# Substitutions in a minibinder against ribosomal protein bS6

The target is bS6 from Thermotogae, a protein of the small ribosomal subunit.

Target sequence: MSEKRIYETMFIVSPELPDEAREAIAEKVKRYIEERVEGTIEQFDRWGMRKLAYRVRKGFTEGDYTVVLFRADPEKVNSLERLYNITPEIFRWQTFRREDLEKEEKKARKKAAEAVVTEVIETPQAEEQNEKSGVSSEISQKTTTEPSVEE

Starting minibinder (93 residues): GERLKRIILKFIDRFKKYLKPEDVKELKKLVRSMKDYKSEMRAYRKIADVFGNVPDPEPVAKALFEFFKKHGKYLGRLYYILAMQFGLPLNNQ

Here is the predicted structure of the unmutated complex.
Amino acid sequence: MSEKRIYETMFIVSPELPDEAREAIAEKVKRYIEERVEGTIEQFDRWGMRKLAYRVRKGFTEGDYTVVLFRADPEKVNSLERLYNITPEIFRWQTFRREDLEKEEKKARKKAAEAVVTEVIETPQAEEQNEKSGVSSEISQKTTTEPSVEE
Amino acid sequence: GERLKRIILKFIDRFKKYLKPEDVKELKKLVRSMKDYKSEMRAYRKIADVFGNVPDPEPVAKALFEFFKKHGKYLGRLYYILAMQFGLPLNNQ
């Protein structure tokens, strides 16, 4: 029905918690993505405790980073912000769509589809050629379009 | 791809005066080696480590904000990583 999109979410957990509690928070987000967002986790990367610039949160000089790459329906991804808003141990977060990865995947599917079409064309090409109006096919080359108006 | 690498390398060169030379060398090595999600993540993770340890973060934050205001649409993920770390404005969309 709707095509899933690729998202990456980054969040920072309070350095005031012990290691086990920070891990539990990151796992809570992972489970929420799987169960309530109905997303598929592609990568779950605990970056761990890292220094922060002092302006991020008064009094904190570090925080525990986690980055998650996942696929999900765009209509469901908004609920992740709801989890963040009610999880005070997570004090900074950002979720964004990885359109660059989607474009790479689309290109790979297009290449694979073209390979299949080439294979199909070699086998049943005769049927499609029946309606080829040949005439219009090559004009496109003419385009000595604008050679060098730009660079 | 290769365009992203060139842009990130230029970013590193623009900010090298705030960084230790050995860190600049390692960052460039990691960026040049990017080929997949894991190697990309390794580079971004190191960028975050190096920038998180600058001795005087305020001029760096100002310079980052000005740099990304000019170049941000080409470097969105790099911006988000550093904005998370330096308290720069976040775009939740």

The site spans a β-sheet face of the target and an adjoining loop. Target M10, I12, W47 and F96 provide nonpolar surface, alongside charged E8, D45, R50, R92 and R98. The starting binder meets it mainly through helices 3 and 5. All structures, and all effects on binding, are computed rather than measured.

## 1. N92K

The first step places lysine in the binder's C-terminal loop, where N92 grazes target Q94 and T95. Carrying N92K, the design is predicted to bind about as well as the start, which remains the running best.

K92 finds no lasting partner, suggesting that this peripheral side chain contributes little.

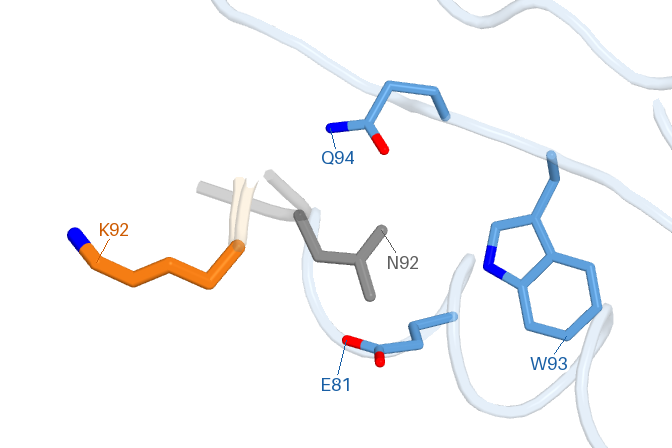
N92K is shown with target E81, W93 and Q94, with the old side chain gray, the new one orange and target residues blue. Here and below, any dashes link polar atoms that lie close in one sampled model; the discussion ignores those that don't recur across predictions.

## 2. R45T/E58W

Binder R45, in helix 3, lies against target W47 and the like-charged R50, while binder E58, in helix 4, hydrogen-bonds to target Y54. When R45T/E58W is introduced, predicted binding is greatly weakened, and the pair is dropped.

The variant cannot be placed reliably on the target, so there are no new contacts to interpret. Threonine's low helix propensity or tryptophan's bulk could be responsible.

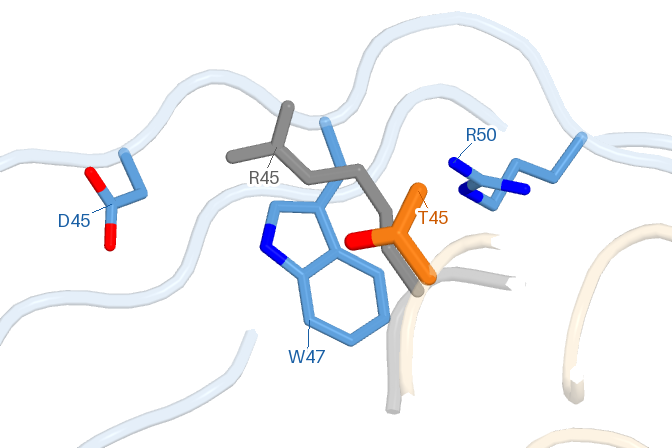
R45T is shown with target D45, W47 and R50.

## 3. L90F

L90, in the binder's C-terminal loop, rests on target R92 and Q94. The L90F variant shows essentially unchanged binding in the model and is not kept.

F90 touches the same residues, so the ring apparently offers little more than leucine here.

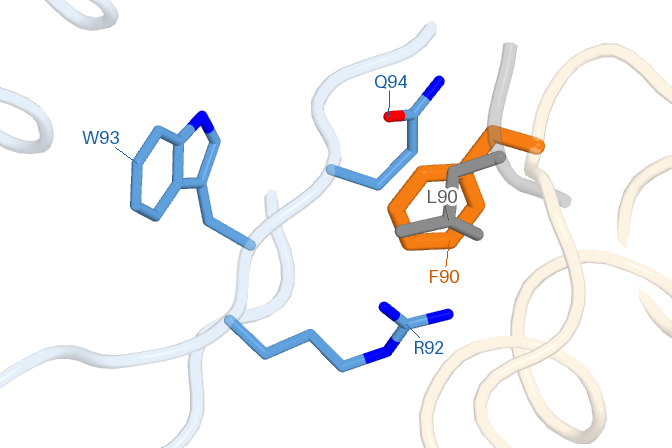
L90F appears with target R92, W93 and Q94.

## 4. M41Q

Binder M41, in helix 3, contacts target W47 and V67. M41Q leaves the design a stronger predicted binder and joins the running best.

Q41 stays against W47, leaves V67 and hydrogen-bonds to target D45. Binder Q85 and Q93 also gain hydrogen bonds to the target backbone. Glutamine may fit this partly polar spot more comfortably than methionine.

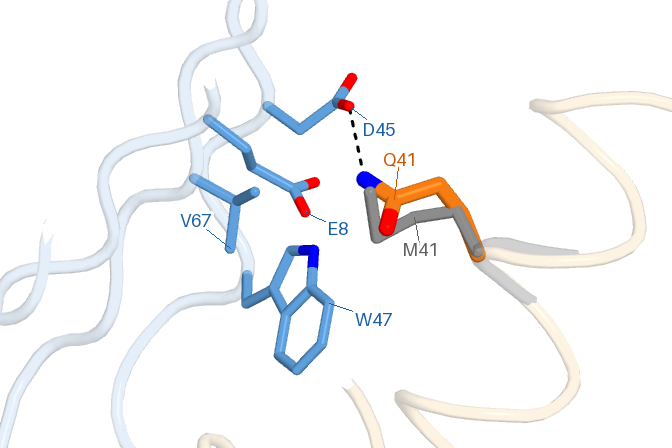
M41Q is shown with target E8, D45, W47 and V67.

## 5. Q41V

Valine now replaces binder Q41, which touches target D45 and W47. Carrying Q41V, the binder is expected to match the running best, so Q41 stays.

V41 keeps the W47 contact, but the D45 bond and the backbone bonds gained in step 4 disappear. These bonds therefore seem dispensable, and the earlier gain may owe more to removing methionine.

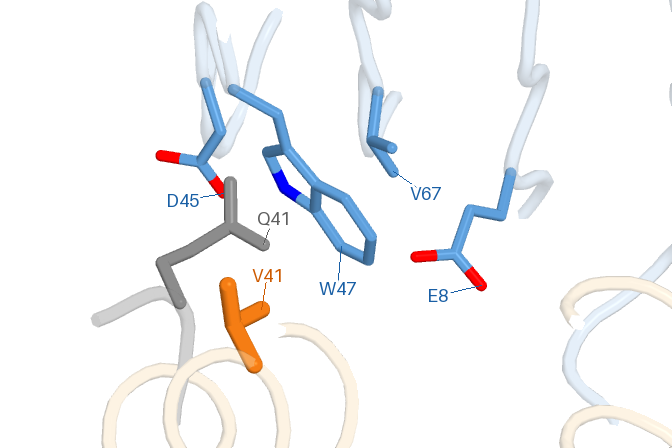
Q41V appears with target E8, D45, W47 and V67.

## 6. E58M

In the running best, E58 of helix 4 only brushes target Y54. When E58M is introduced, computed binding is essentially unchanged, and glutamate is retained.

M58 settles against the tyrosine, a reasonable pairing for a nonpolar side chain, but apparently not enough to matter.

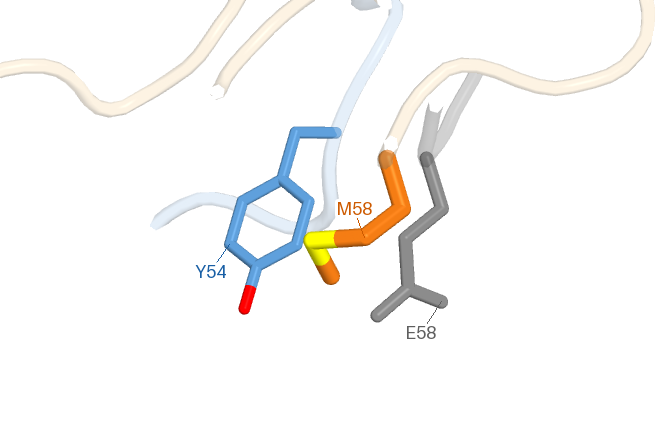
E58M is shown with target Y54.

## 7. R3L

Binder R3 sits in helix 1 and has no persistent contact with the target. The R3L variant shows reduced predicted binding and is discarded.

L3 has no stable partner either, so the contacts do not explain the loss. An effect on the binder's own fold is possible.

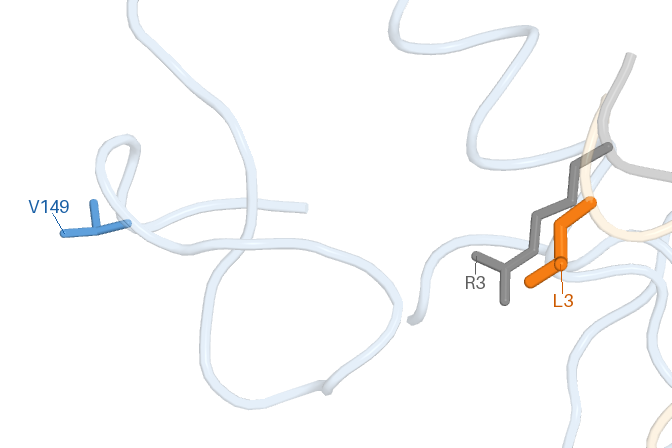
R3L is shown with target V149.

## 8. M84E

Binder M84, in helix 5, nestles among target M10, I12, R92 and W93, with a backbone hydrogen bond to R92. M84E leaves the design a weaker binder by prediction, so methionine stays.

E84 forms a salt bridge with R92 but loses M10, I12 and W93. The backbone bonds from binder positions 83, 84 and 88 to R92 also vanish. The charge pair probably cannot repay the lost nonpolar packing and hydrogen bonding.

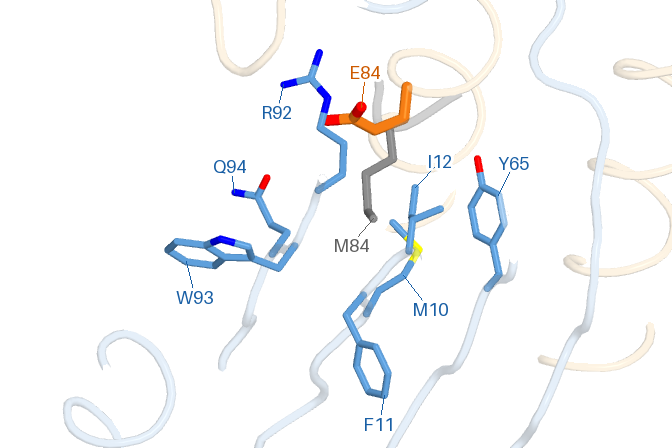
M84E appears with target M10, I12, Y65, R92 and W93.

## 9. A48Q

A48, in binder helix 3, makes only slight contact with target W47. Carrying A48Q, the design is predicted to bind more strongly and becomes the running best.

Q48 lies against target W47, R50 and Y65, hydrogen-bonding to R50 and Y65. Binder R45 and Q85 gain backbone bonds to R50 and Y65, respectively, and the R45 charge no longer sits close to R50. The longer amide side chain likely reaches polar partners that alanine cannot.

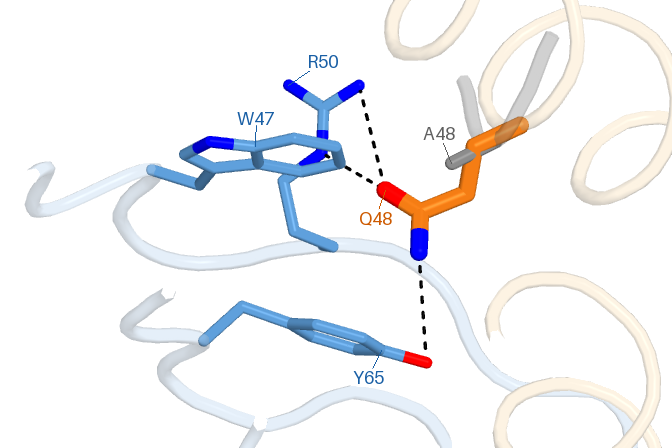
A48Q is shown with target W47, R50 and Y65.

## 10. Q48A/Y80F

This step reverts binder Q48, which bonds to target R50 and Y65, and removes the hydroxyl of Y80, a helix 5 residue lying on target M10, Q94 and F96. When Q48A/Y80F is introduced, modelled binding is weakened, and neither substitution is kept.

A48 loses the glutamine's hydrogen bonds, whereas F80 keeps its neighbours and adds target W93. Given step 9, the reversion could account for the loss, but the separate effect of Y80F is unknown.

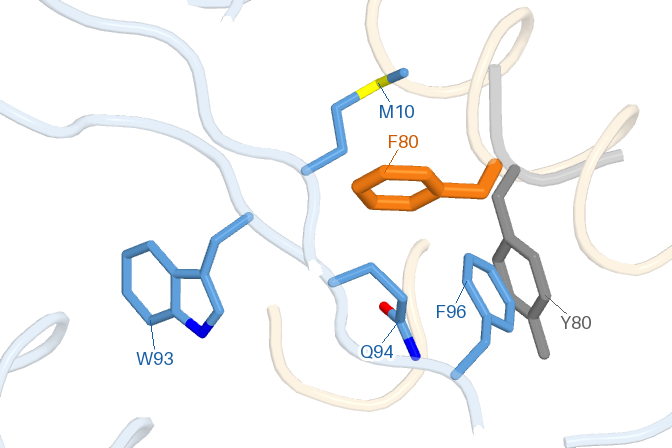
Y80F appears with target M10, W93, Q94 and F96.

## 11. R45L/L90F

Binder R45 contacts target W47 and R50, and binder L90 contacts target R92 and Q94. The R45L/L90F variant shows improved predicted binding, and both substitutions are carried forward.

The new residues keep the same partners, so contacts alone do not explain the gain. Leucine may cover W47 without bringing positive charge toward R50. L90F was neutral in step 3, which hints at R45L, but that background differed and the two may act together.

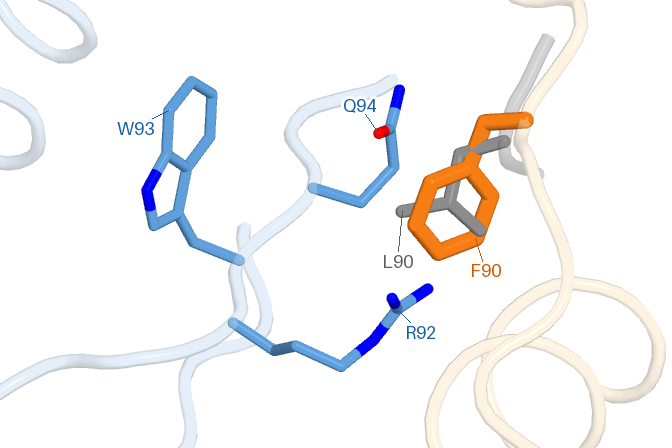
L90F is shown with target R92, W93 and Q94, with the old binder laid onto the new pose.

## 12. F86R

F86, in binder helix 5, rests on target A53. F86R leaves the design an equally good binder in the model and is not adopted.

R86 only skims target A53, R55 and V56, which suggests that the ring's packing is not essential.

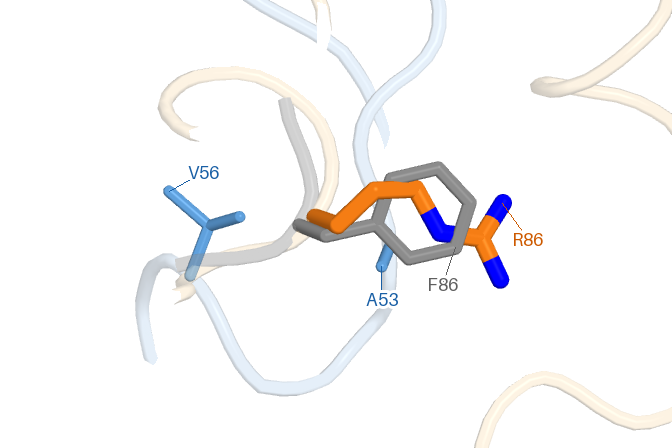
F86R appears with target A53 and V56.

## 13. L45R/F90I

Binder L45 lies on target W47 and R50, and binder F90 on target R92 and Q94. Carrying L45R/F90I, the binder is expected to be weaker than the running best, which stands.

R45 keeps leucine's partners, while I90 loses R92. Binder Y80 and I81 also lose contact with target M10 and W47, respectively. The result fits a preference for leucine over arginine at position 45, although F90I may contribute.

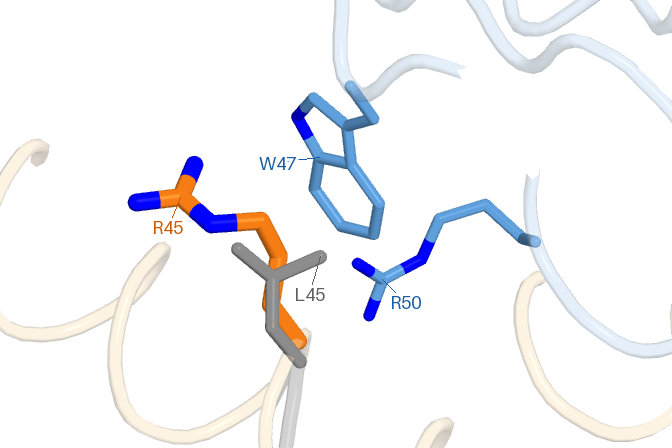
L45R is shown with target W47 and R50.

## 14. K29A/P57K

Binder K29, in helix 2, has no regular target contact, and P57, in helix 4, touches target A53. When K29A/P57K is introduced, predicted binding is improved, and the pair enters the running best.

A29 likewise has no partner, while K57 lies along target L52 and A53. Binder M84 also gains contact with target Y65. Lysine's long aliphatic stem may cover the loop better, or either substitution may benefit its helix; their effects are not separated.

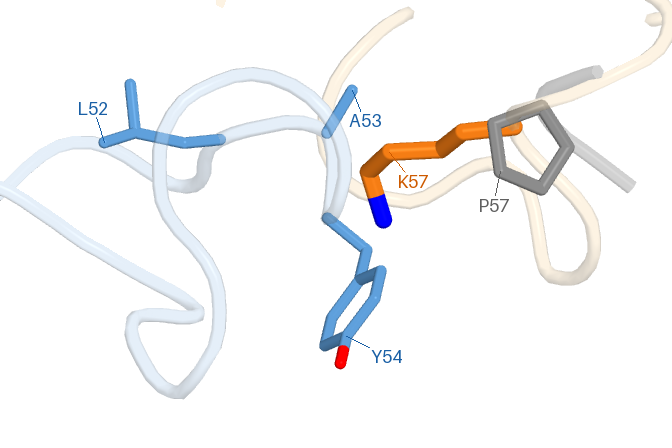
P57K appears with target L52, A53 and Y54.

## 15. R77E

Binder R77, in helix 5, rests on target F96 and forms a salt bridge with E8, close to the like-charged R98. The R77E variant shows essentially unchanged computed binding, so arginine remains.

E77 touches target M10 and pairs with R98, but now sits near the like-charged E8. Each charge seems to bring an attraction and a repulsion, with a similar balance.

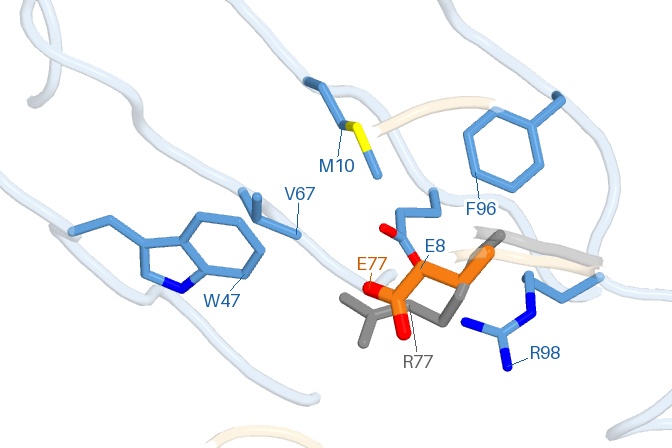
R77E is shown with target E8, M10, F96 and R98.

## 16. L45V/Q85R

Binder L45 covers target W47 and makes a backbone bond to R50. Binder Q85, in helix 5, touches target L52 and makes backbone-mediated hydrogen bonds with K51, A53 and Y65. L45V/Q85R leaves the design a far weaker predicted binder and is rejected.

V45 keeps its contacts. R85 retains the K51 and A53 bonds but loses L52 and Y65 and brings positive charge near target R50. The binder shifts, and its Q41 leaves target W47. Repulsion is a plausible cause, but valine, like threonine in step 2, is β-branched and may unsettle helix 3.

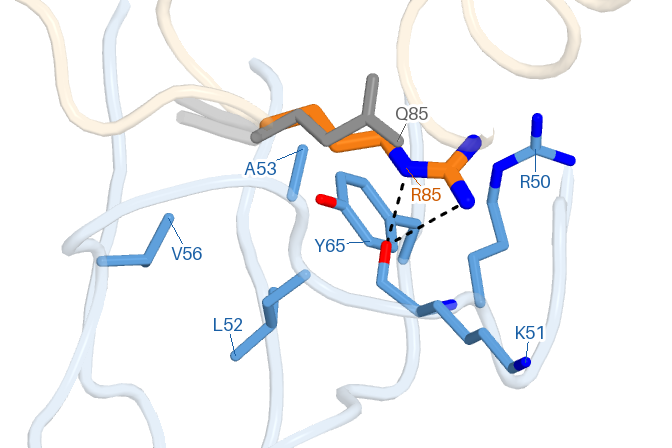
Q85R appears with target R50, K51, L52, A53 and Y65.

## Final design and target preferences

The best design is that of step 14, carrying K29A/M41Q/R45L/A48Q/P57K/L90F. It is predicted to bind far better than the start, with a confidently modelled interface.

Final sequence: GERLKRIILKFIDRFKKYLKPEDVKELKALVRSMKDYKSEQRAYLKIQDVFGNVPDKEPVAKALFEFFKKHGKYLGRLYYILAMQFGLPFNNQ

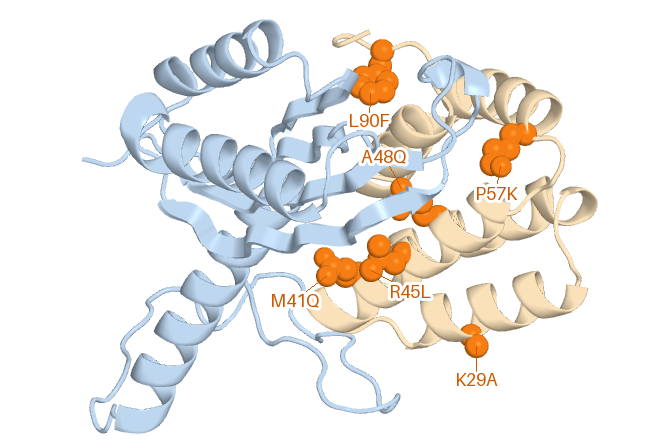
The final complex shows the target in pale blue, the binder in pale orange and side chains that differ from the start as orange spheres.

The predictions favor nonpolar packing from binder helix 5 onto the target sheet. Binder Y80, I81 and M84 gather around target M10, and position 84 prefers methionine to glutamate. Binder Q85 holds the target's K51–A53 loop, while the backbone of binder A83, M84 and L88 engages target R92.

On helix 3, they favor uncharged side chains around target W47 and R50: glutamine or valine at 41, glutamine at 48 to reach R50 and Y65, and probably leucine at 45. Binder L45 with F90, and A29 with K57, are supported only as pairs. Binder positions 77, 86 and 92 tolerate the substitutions tried, and 58 accepts methionine.

The predictions argue against glutamate at binder position 84, alanine at 48 and, for unclear reasons, leucine at 3. Less certainly, because the evidence comes from paired substitutions, they disfavor positive charge near target R50 and β-branched residues at binder position 45.